# Mutational trials of a nanobody against primosomal replication protein N

The target was primosomal replication protein N from Betaproteobacteria.

Target sequence: MDTNRLTLTGVVAELEALRYTPAGVPLVGLRIRHESQQIEAGAARRVNVEMAAVAIGEMAQRISALPSGSRISVEGFLARKSQQSYQIVLHICSLKTV

Starting nanobody, numbered sequentially: QVQLVESGGGLVQPGGSLRLSCAASRSISGALGMGWYRQAPGKERESVASHYRGGSIDYADSVKGRFTISRDNAKNTVYLQMNSLKPEDTAVYYCTTKYPGEKDNSWGQGTQVTVSS

In silico complex, binder last:
């Protein structure tokens, strides 16, 4: 069984309004801005990335209530934005504010 | 635009208790969430406790088991019961909320909590 798990710490950069699927499931999109310094092949590298993310259900309600600029740590899995897109979106399954 | 007023802060000895209140100028039953944040001198503001629409509650690891967030919709008030207080809990405590359709949270002015011998 393949694994698909991503952990990321960053700042809420953009937070979309909470919306609902036709079945009434809460849904929210956001972007997480991450900055770090990493060691890659023995050399330091500065990393700046803005990760597109989504949350559904109770997680969407929690995410939608976050203040702008909140520092968060999330875990989740990666999936395509749509069947017709190569863009990757993080589906958030757990959240801590830090 | 909601106004939030915190009260109940003060000076207390280690091991003591305080109850903070946050009165809102409009109904809190429709809010996406209500929360308490704190900021100590020279540090960034950090989350302490949050009560979300849908009923889930979240606590910072450093306060879990000692602090309890609650709300009274009839009084439009959110509370933070702080027990077993430690010097590291010393901070200004801010109440915050966000309503559907708002771009960002509203914040109170804060109430000082000082835990010292």
């Amino acid at each position: 069984m393949d694994t698909n798990r991503l952990t990321l710490t960053g700042v809420v950069a953009e937070l979309e309004a909470l919306r609902y699927t036709p079945a009434g499931v809460p849904l929210v999109g956001l972007r997480i801005r991450h900055e770090s310094q990493q060691i890659e092949a023995g050399a330091a590298r500065r990393v700046n990335v803005e990760m597109a993310a989504v949350a559904i259900g109770e997680m969407a309600q929690r995410i939608s209530a976050l203040p702008s600029g909140s520092r968060i740590s999330v875990e989740g899995f990666l999936a395509r934005k749509s069947q017709q897109s190569y863009q990757i979106v993080l589906h958030i399954c757990s959240l801590k504010t830090v | 635009q909601v106004q939030l007023v915190e009260s109940g802060g003060g000076l207390v000895q280690p091991g003591g208790s305080l109850r903070l209140s946050c009165a809102a100028s409009r109904s809190i039953s429709g809010a996406l969430g209500m929360g308490w944040y704190r900021q100590a001198p020279g540090k960034e503001r950090e989350s302490v406790a949050s009560h979300y629409r849908g009923g889930s509650i979240d606590y910072a690891d450093s306060v879990k088991g000692r602090f309890t967030i609650s709300r009274d919709n009839a009084k439009n008030t959110v509370y933070l019961q702080m027990n077993s207080l430690k010097p590291e809990d010393t901070a200004v405590y801010y109440c915050t909320t966000k309503y559907p359709g708002e771009k960002d949270n509203s914040w109170g002015q804060g109430t000082q909590v000082t835990v010292s011998s």

All structures and binding effects described here came from computational prediction, not from experiment.

## Trial 1. Arg53Ser

Binder Arg53, in CDR2, hydrogen-bonded to target Tyr20. With Arg53Ser, predicted binding was about level with the starting design, which remained the baseline. Serine only grazed target Gln61, and binder Asp104 lost part of its contact with target Ser68. The Tyr20 bond was apparently dispensable.

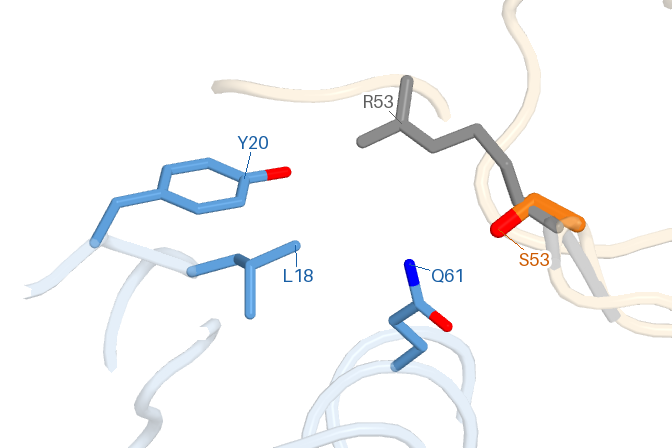
Arg53Ser beside target Leu18, Tyr20 and Gln61, with the old side chain gray, the new one orange and target residues blue. Here and below, any dashes link polar atoms that lie close in one sampled model; the description keeps to bonds found in a majority of the models.

## Trial 2. Asp104Lys

Binder Asp104, in CDR3, lay against target Ser68, hydrogen-bonding to its side chain and backbone. Carrying Asp104Lys, the binder was essentially unchanged in predicted binding, and the baseline stood. Lysine found no lasting partner, suggesting that the Ser68 contacts contributed little.

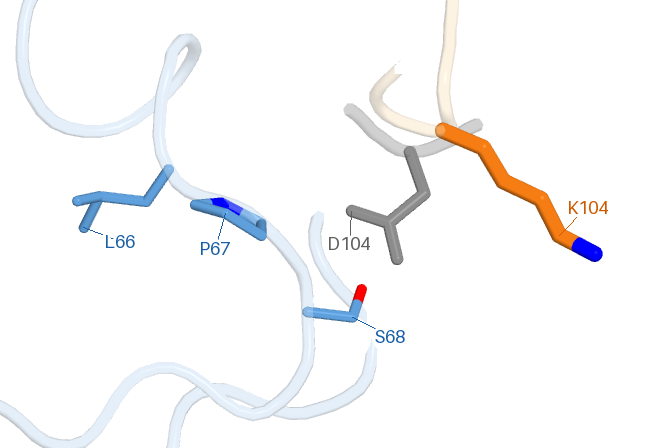
Asp104Lys near target Leu66, Pro67 and Ser68.

## Trial 3. Leu32Glu

Binder Leu32, in CDR1, rested on Ser64 and Ala65 of the target helix. With Leu32Glu, modelled binding came out far weaker than for the baseline. No reliable complex emerged, possibly because a carboxylate pressed against these small, uncharged residues would shed water without gaining a countercharge.

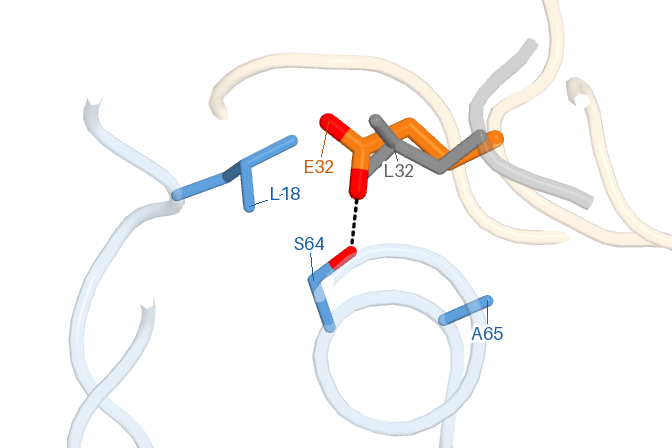
Leu32Glu near target Leu18, Ser64 and Ala65.

## Trial 4. Gly33Trp

Binder Gly33, also in CDR1, only brushed target Ala65. For Gly33Trp, predicted binding deteriorated sharply. The complex could not be modelled with confidence; the indole probably had no room so close to the helix.

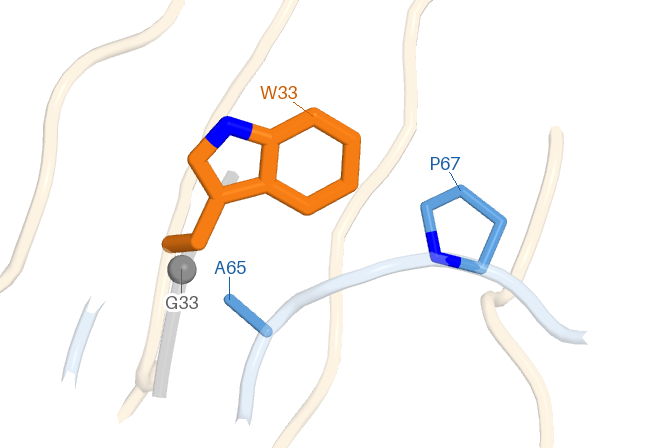
Gly33Trp near target Ala65 and Pro67.

## Trial 5. Arg53Tyr

This mutation replaced binder Arg53, the hydrogen-bond partner of target Tyr20, with an aromatic residue. Arg53Tyr was predicted to be unfavorable for binding. Tyrosine barely reached target Gln61, and binder Asp104 let go of target Ser68. Because similar losses were tolerated in trials 1 and 2, the contacts did not explain the decline.

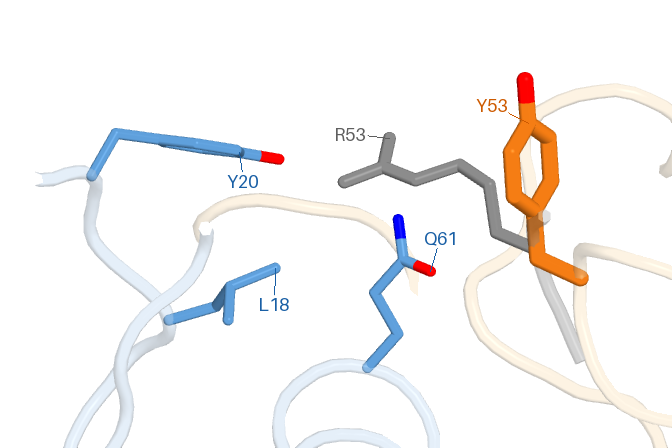
Arg53Tyr beside target Leu18, Tyr20 and Gln61.

## Trial 6. Gly54Asp

Binder Gly54, in CDR2, made marginal contact with target Gln61. The expected effect of Gly54Asp on affinity was beneficial, and the variant became the baseline.

Aspartate formed a salt bridge with target Arg62, although it also lay against the like-charged target Glu58. The nanobody shifted: its Ser56 hydrogen-bonded to Arg62, while its Asp58 left Arg62 for a salt bridge with target Lys96 and a hydrogen bond to the target Thr97 backbone. Binder Asp104 lost its bonds to target Ser68. Pairing with both basic residues probably outweighed the repulsion.

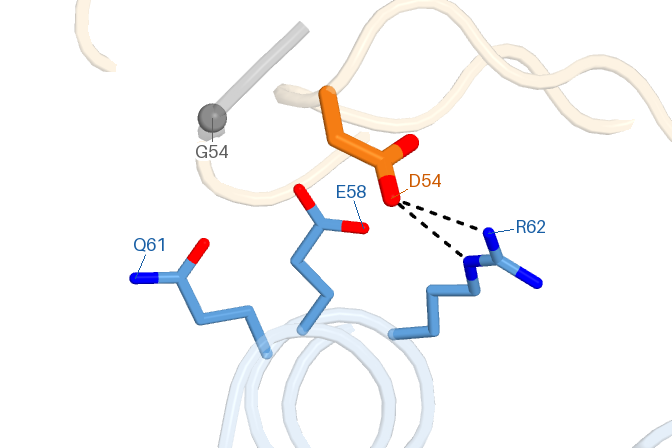
Gly54Asp beside target Glu58, Gln61 and Arg62.

## Trial 7. Asp54Gln

Binder Asp54 sat between attraction to target Arg62 and repulsion from target Glu58. The Asp54Gln variant was predicted to bind more loosely than the baseline. Glutamine lay against target Glu58 and Gln61 without bridging to Arg62. Binder Ser56 lost its new bond, and binder Asp58 returned to Arg62, suggesting that the charge at position 54 had sustained the shifted arrangement.

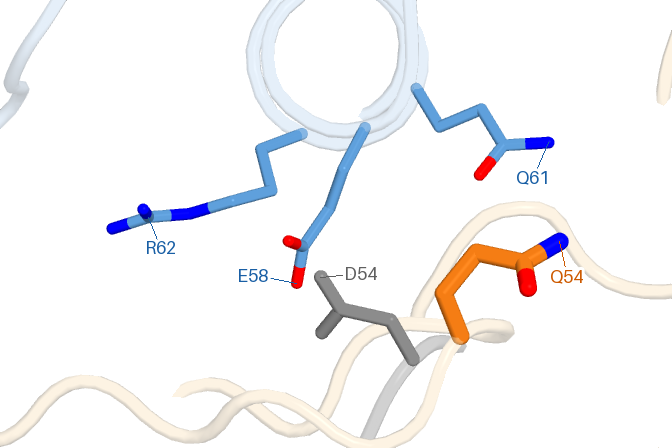
Asp54Gln beside target Glu58, Gln61 and Arg62.

## Trial 8. Ser56Tyr

Binder Ser56, in CDR2, hydrogen-bonded to target Arg62. Carrying Ser56Tyr, the binder improved in predicted binding, and the mutation joined Gly54Asp in the baseline. Tyrosine settled against Arg62. An aromatic face can cover an arginine's aliphatic stem and attract its cation, which probably offered more than one hydrogen bond.

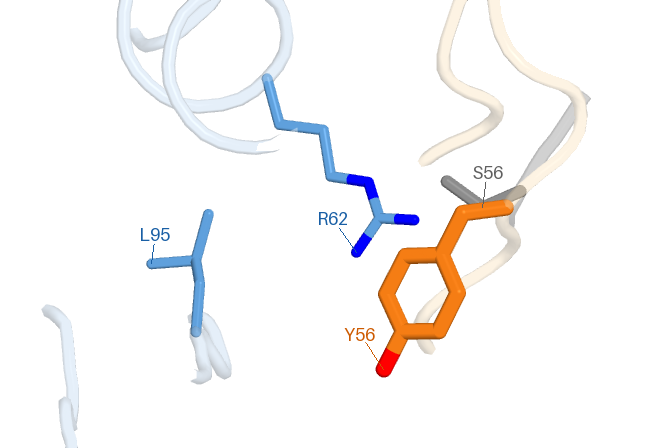
Ser56Tyr near target Arg62 and Leu95.

## Trial 9. Leu32Ile+Asp54Gly+Asp58Leu

Binder Leu32 covered target Ser64 and Ala65, and binder Asp54 paired with target Arg62. Binder Asp58, in CDR2, formed a salt bridge with target Lys96 and hydrogen bonds with target Thr97. With Leu32Ile+Asp54Gly+Asp58Leu, computed binding came out much weaker than for the baseline. No dependable placement was found. Reversing the gain of trial 6 plausibly contributed, but the three effects could not be separated.

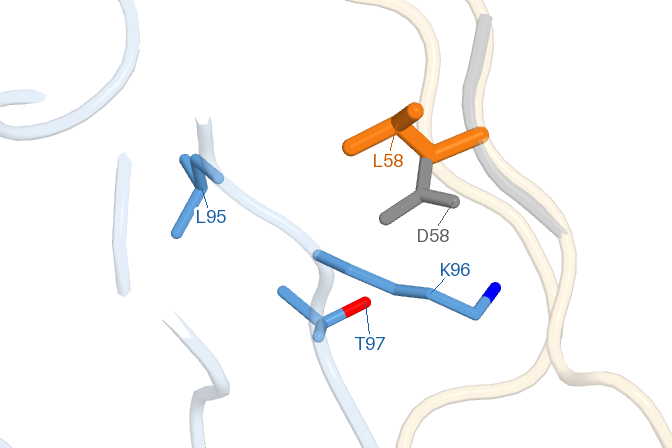
Asp58Leu near target Leu95, Lys96 and Thr97, with the variant superposed on the baseline pose.

## Trial 10. Tyr56Arg

The ring of binder Tyr56 lay against target Arg62. For Tyr56Arg, predicted binding deteriorated. Arginine kept the contact but brought two positive charges together, a likely penalty that neither serine nor tyrosine incurred.

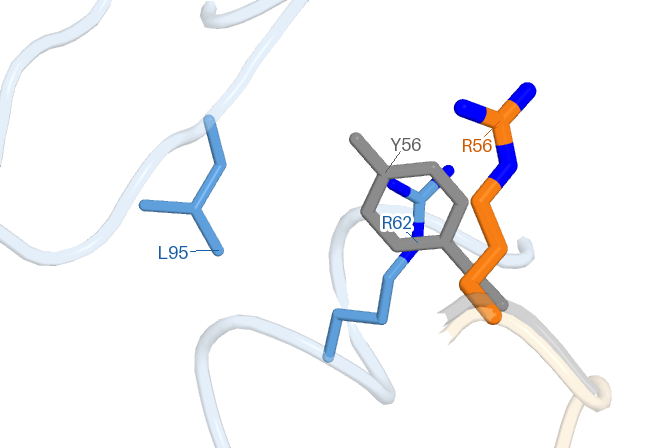
Tyr56Arg near target Arg62 and Leu95.

## Trial 11. Tyr52His+Tyr59Thr+Asn105Ser

In the binder's CDR2, Tyr52 contacted target Arg62 and Ala65, and the Tyr59 backbone hydrogen-bonded to target Lys96. Binder Asn105, in CDR3, bonded to the Ala65 backbone and touched target Pro67. Tyr52His+Tyr59Thr+Asn105Ser was predicted to be strongly unfavorable.

Histidine retained only Arg62, threonine scarcely touched Lys96, and serine kept only Pro67. Each smaller residue gave up an interaction, two of them at Ala65, so the losses may have been cumulative.

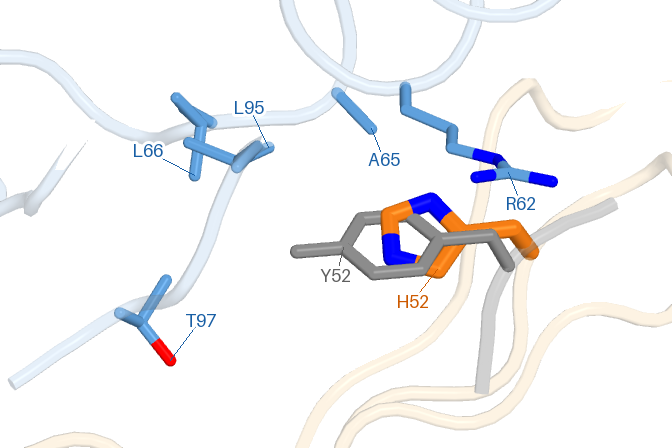
Tyr52His near target Arg62, Ala65, Leu66, Leu95 and Thr97.

## Trial 12. Asp58Phe+Tyr59Thr+Lys98Arg

Binder Asp58 engaged target Lys96 and Thr97, and binder Tyr59 bonded to Lys96 through its backbone. Binder Lys98, in CDR3, hydrogen-bonded to the backbone of target Ser64 and Leu66. The expected effect of Asp58Phe+Tyr59Thr+Lys98Arg on affinity was severely detrimental. The binding mode became uncertain. A broad guanidinium may have fitted poorly where lysine's compact amine had sat, although no trial isolated that change.

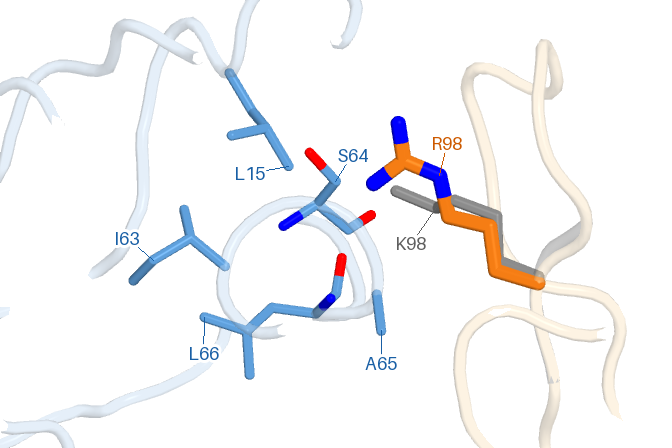
Lys98Arg near target Ser64, Ala65 and Leu66, with the variant superposed on the baseline pose.

## Trial 13. Leu32Trp+Tyr52Ile+Tyr56Val

Binder Leu32, Tyr52 and Tyr56 together covered Arg62, Ser64 and Ala65 of the target helix. The Leu32Trp+Tyr52Ile+Tyr56Val variant was predicted to bind far more loosely than the baseline. It yielded no convincing complex. All three replacements were hydrophobic, so shape probably mattered: one added bulk, while two exchanged flat rings for short, branched chains.

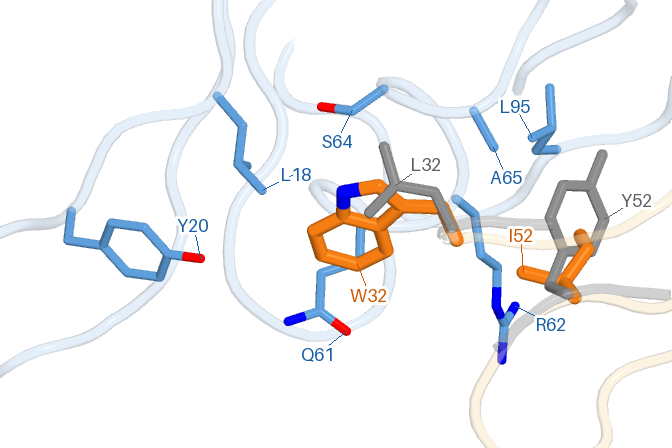
Tyr52Ile and Leu32Trp near target Arg62, Ser64 and Ala65, with the variant superposed on the baseline pose.

## Trial 14. Tyr56Ser+Tyr59Asp+Thr96Arg

Binder Tyr56 contacted target Arg62, binder Tyr59 bonded to target Lys96, and binder Thr96, in CDR3, grazed target Pro67. Carrying Tyr56Ser+Tyr59Asp+Thr96Arg, the binder was greatly impaired in predicted binding.

Serine hydrogen-bonded to Arg62, while aspartate hardly touched Lys96 despite their opposite charges. Arginine reached Pro67 and the target Ala65 backbone, and binder Asn105 replaced binder Lys98 in bonding to the target Leu66 backbone. These additions apparently failed to offset the losses, which included the ring gained in trial 8.

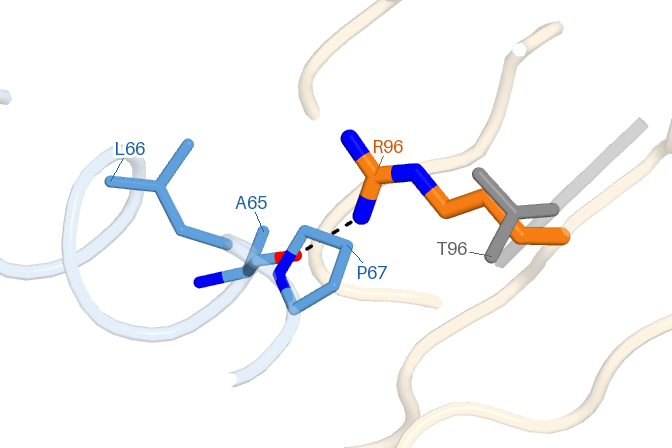
Thr96Arg near target Ala65, Leu66 and Pro67.

## Trial 15. Tyr52Met

Binder Tyr52 spanned target Arg62 and Ala65. With Tyr52Met, modelled binding came out far weaker than for the baseline. No trustworthy pose remained, suggesting that a flexible hydrophobic chain could not replace a rigid six-membered ring against the helix.

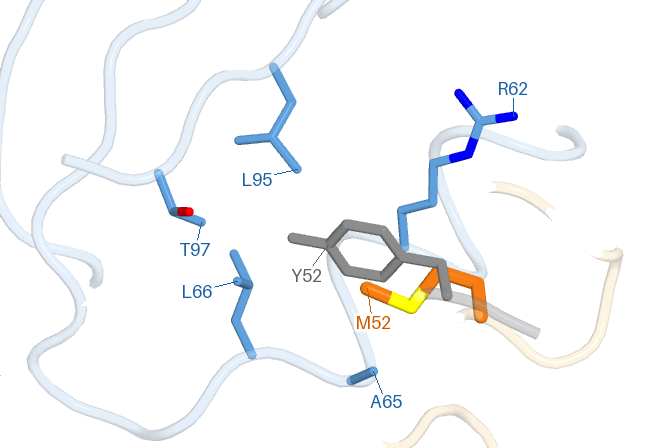
Tyr52Met near target Arg62, Ala65, Leu66, Leu95 and Thr97.

## Trial 16. Asp54Tyr

Binder Asp54 formed its salt bridge with target Arg62, close to target Glu58. For Asp54Tyr, predicted binding deteriorated steeply, and the complex was poorly defined. Like glutamine, tyrosine removed the negative charge; its greater bulk may explain the larger decline.

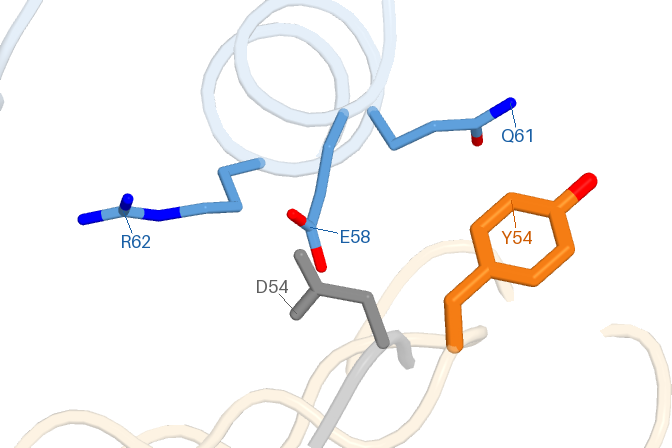
Asp54Tyr beside target Glu58, Gln61 and Arg62.

## Trial 17. Asp54Lys+Tyr56Trp+Asp58Glu

Binder Asp54 and Tyr56 both engaged target Arg62, while binder Asp58 held target Lys96 and Thr97. Asp54Lys+Tyr56Trp+Asp58Glu was predicted to be highly unfavorable.

Lysine lay against target Gln61, and tryptophan stayed on Arg62. The new glutamate kept the Thr97 bonds but moved its salt bridge from Lys96 to Arg62. Binder Asp104 regained its bonds to target Ser68, whereas binder Tyr59 and Asn105 lost their hydrogen bonds. Charge reversal at position 54 was a plausible cause, though it was not tested alone.

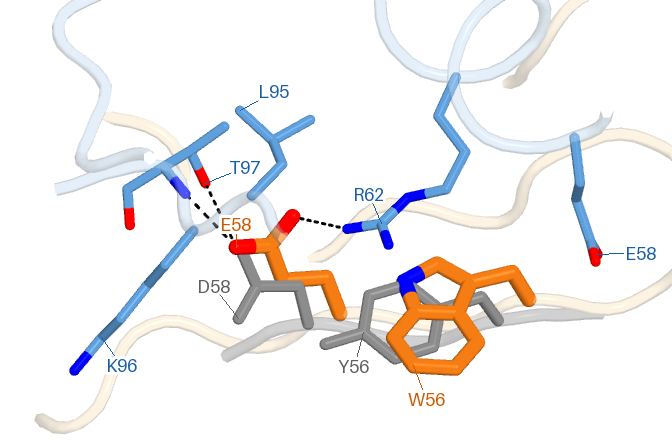
Asp58Glu and Tyr56Trp near target Glu58, Arg62, Leu95, Lys96 and Thr97.

## Trial 18. Asn105Trp

Binder Asn105 hydrogen-bonded to the target Ala65 backbone and lay against target Pro67. The expected effect of Asn105Trp on affinity was strongly detrimental. The nanobody could not be placed reliably. Although aromatic rings often pack well on proline, this one probably crowded the site and displaced the amide's hydrogen bond.

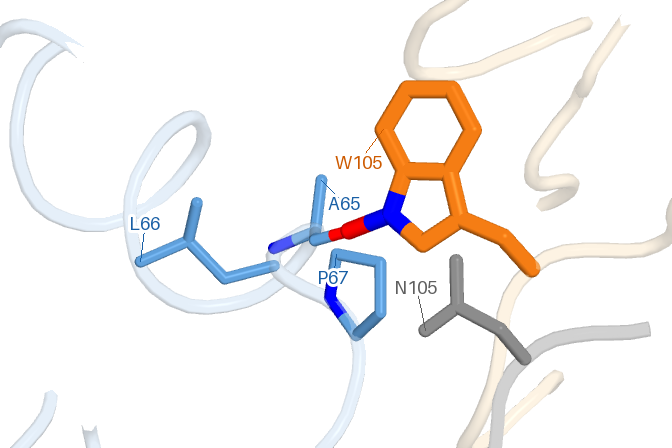
Asn105Trp near target Ala65, Leu66 and Pro67.

## Trial 19. Tyr52Phe+Asp58Leu+Pro100Leu

Binder Tyr52 contacted target Arg62 and Ala65, and binder Asp58 bonded to target Lys96 and Thr97. Binder Pro100, in CDR3, had no persistent target contact. The Tyr52Phe+Asp58Leu+Pro100Leu variant was predicted to bind more tightly and became the baseline.

Phenylalanine kept both contacts and added target Leu66. Binder Leu58 lay along target Leu95, Lys96 and Thr97, and binder Leu100 reached target Leu18 and Tyr20. Binder Tyr56 gained a hydrogen bond to the Leu95 backbone, while binder Ser47 lost its bond to Thr97, and binder Tyr59 and Asp61 their polar links to Lys96. Broader nonpolar packing probably outweighed these losses, but no single mutation could be credited. Asp58Leu, also present in trial 9, was evidently tolerated in this setting.

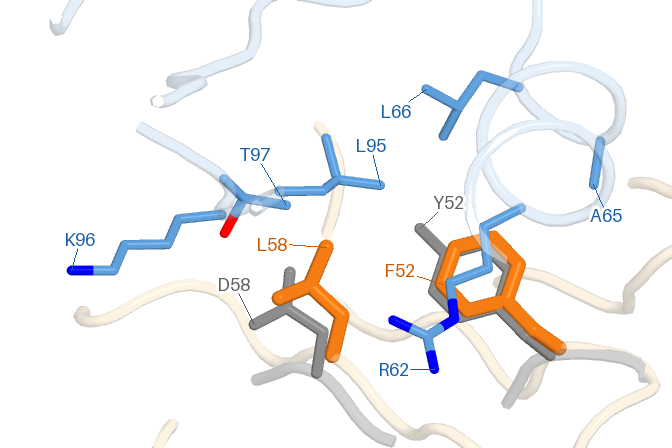
Tyr52Phe and Asp58Leu near target Arg62, Ala65, Leu66, Leu95, Lys96 and Thr97.

## Final design and preferences of the target

The best design carried Tyr52Phe+Gly54Asp+Ser56Tyr+Asp58Leu+Pro100Leu. Its interface was modelled confidently, and its predicted binding was far stronger than that of the starting nanobody.

Final sequence: QVQLVESGGGLVQPGGSLRLSCAASRSISGALGMGWYRQAPGKERESVASHFRDGYILYADSVKGRFTISRDNAKNTVYLQMNSLKPEDTAVYYCTTKYLGEKDNSWGQGTQVTVSS

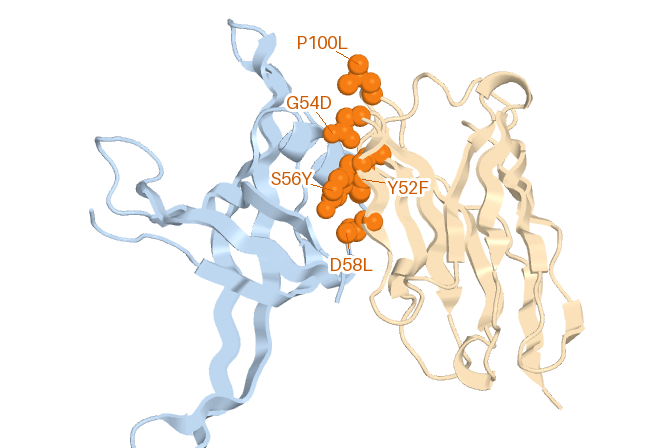
The final complex, with the target pale blue, the binder pale orange and side chains differing from the start as orange spheres.

Around target Arg62, the predictions favored a short acidic residue at binder position 54, a six-membered aromatic ring at 52 and tyrosine at 56. At the end of the helix and the following loop, target Ser64 to Pro67, they favored retaining binder Leu32, a tiny residue at 33 and the amide of Asn105. Binder Lys98 supplied further hydrogen bonds to the target backbone, and framework Tyr37 and Trp107 covered Pro67, although none of these three was varied alone. Leucines at binder positions 58 and 100, favored only in combination with Phe52, extended packing to target Leu95 to Thr97, Leu18 and Tyr20.

The predictions argued against negative charge at binder position 32, positive charge at 56, loss of the acid at 54 or the ring at 52, tyrosine at 53, and tryptophan at 33 or 105. Peripheral hydrogen bonds to target Tyr20 and Ser68 appeared expendable.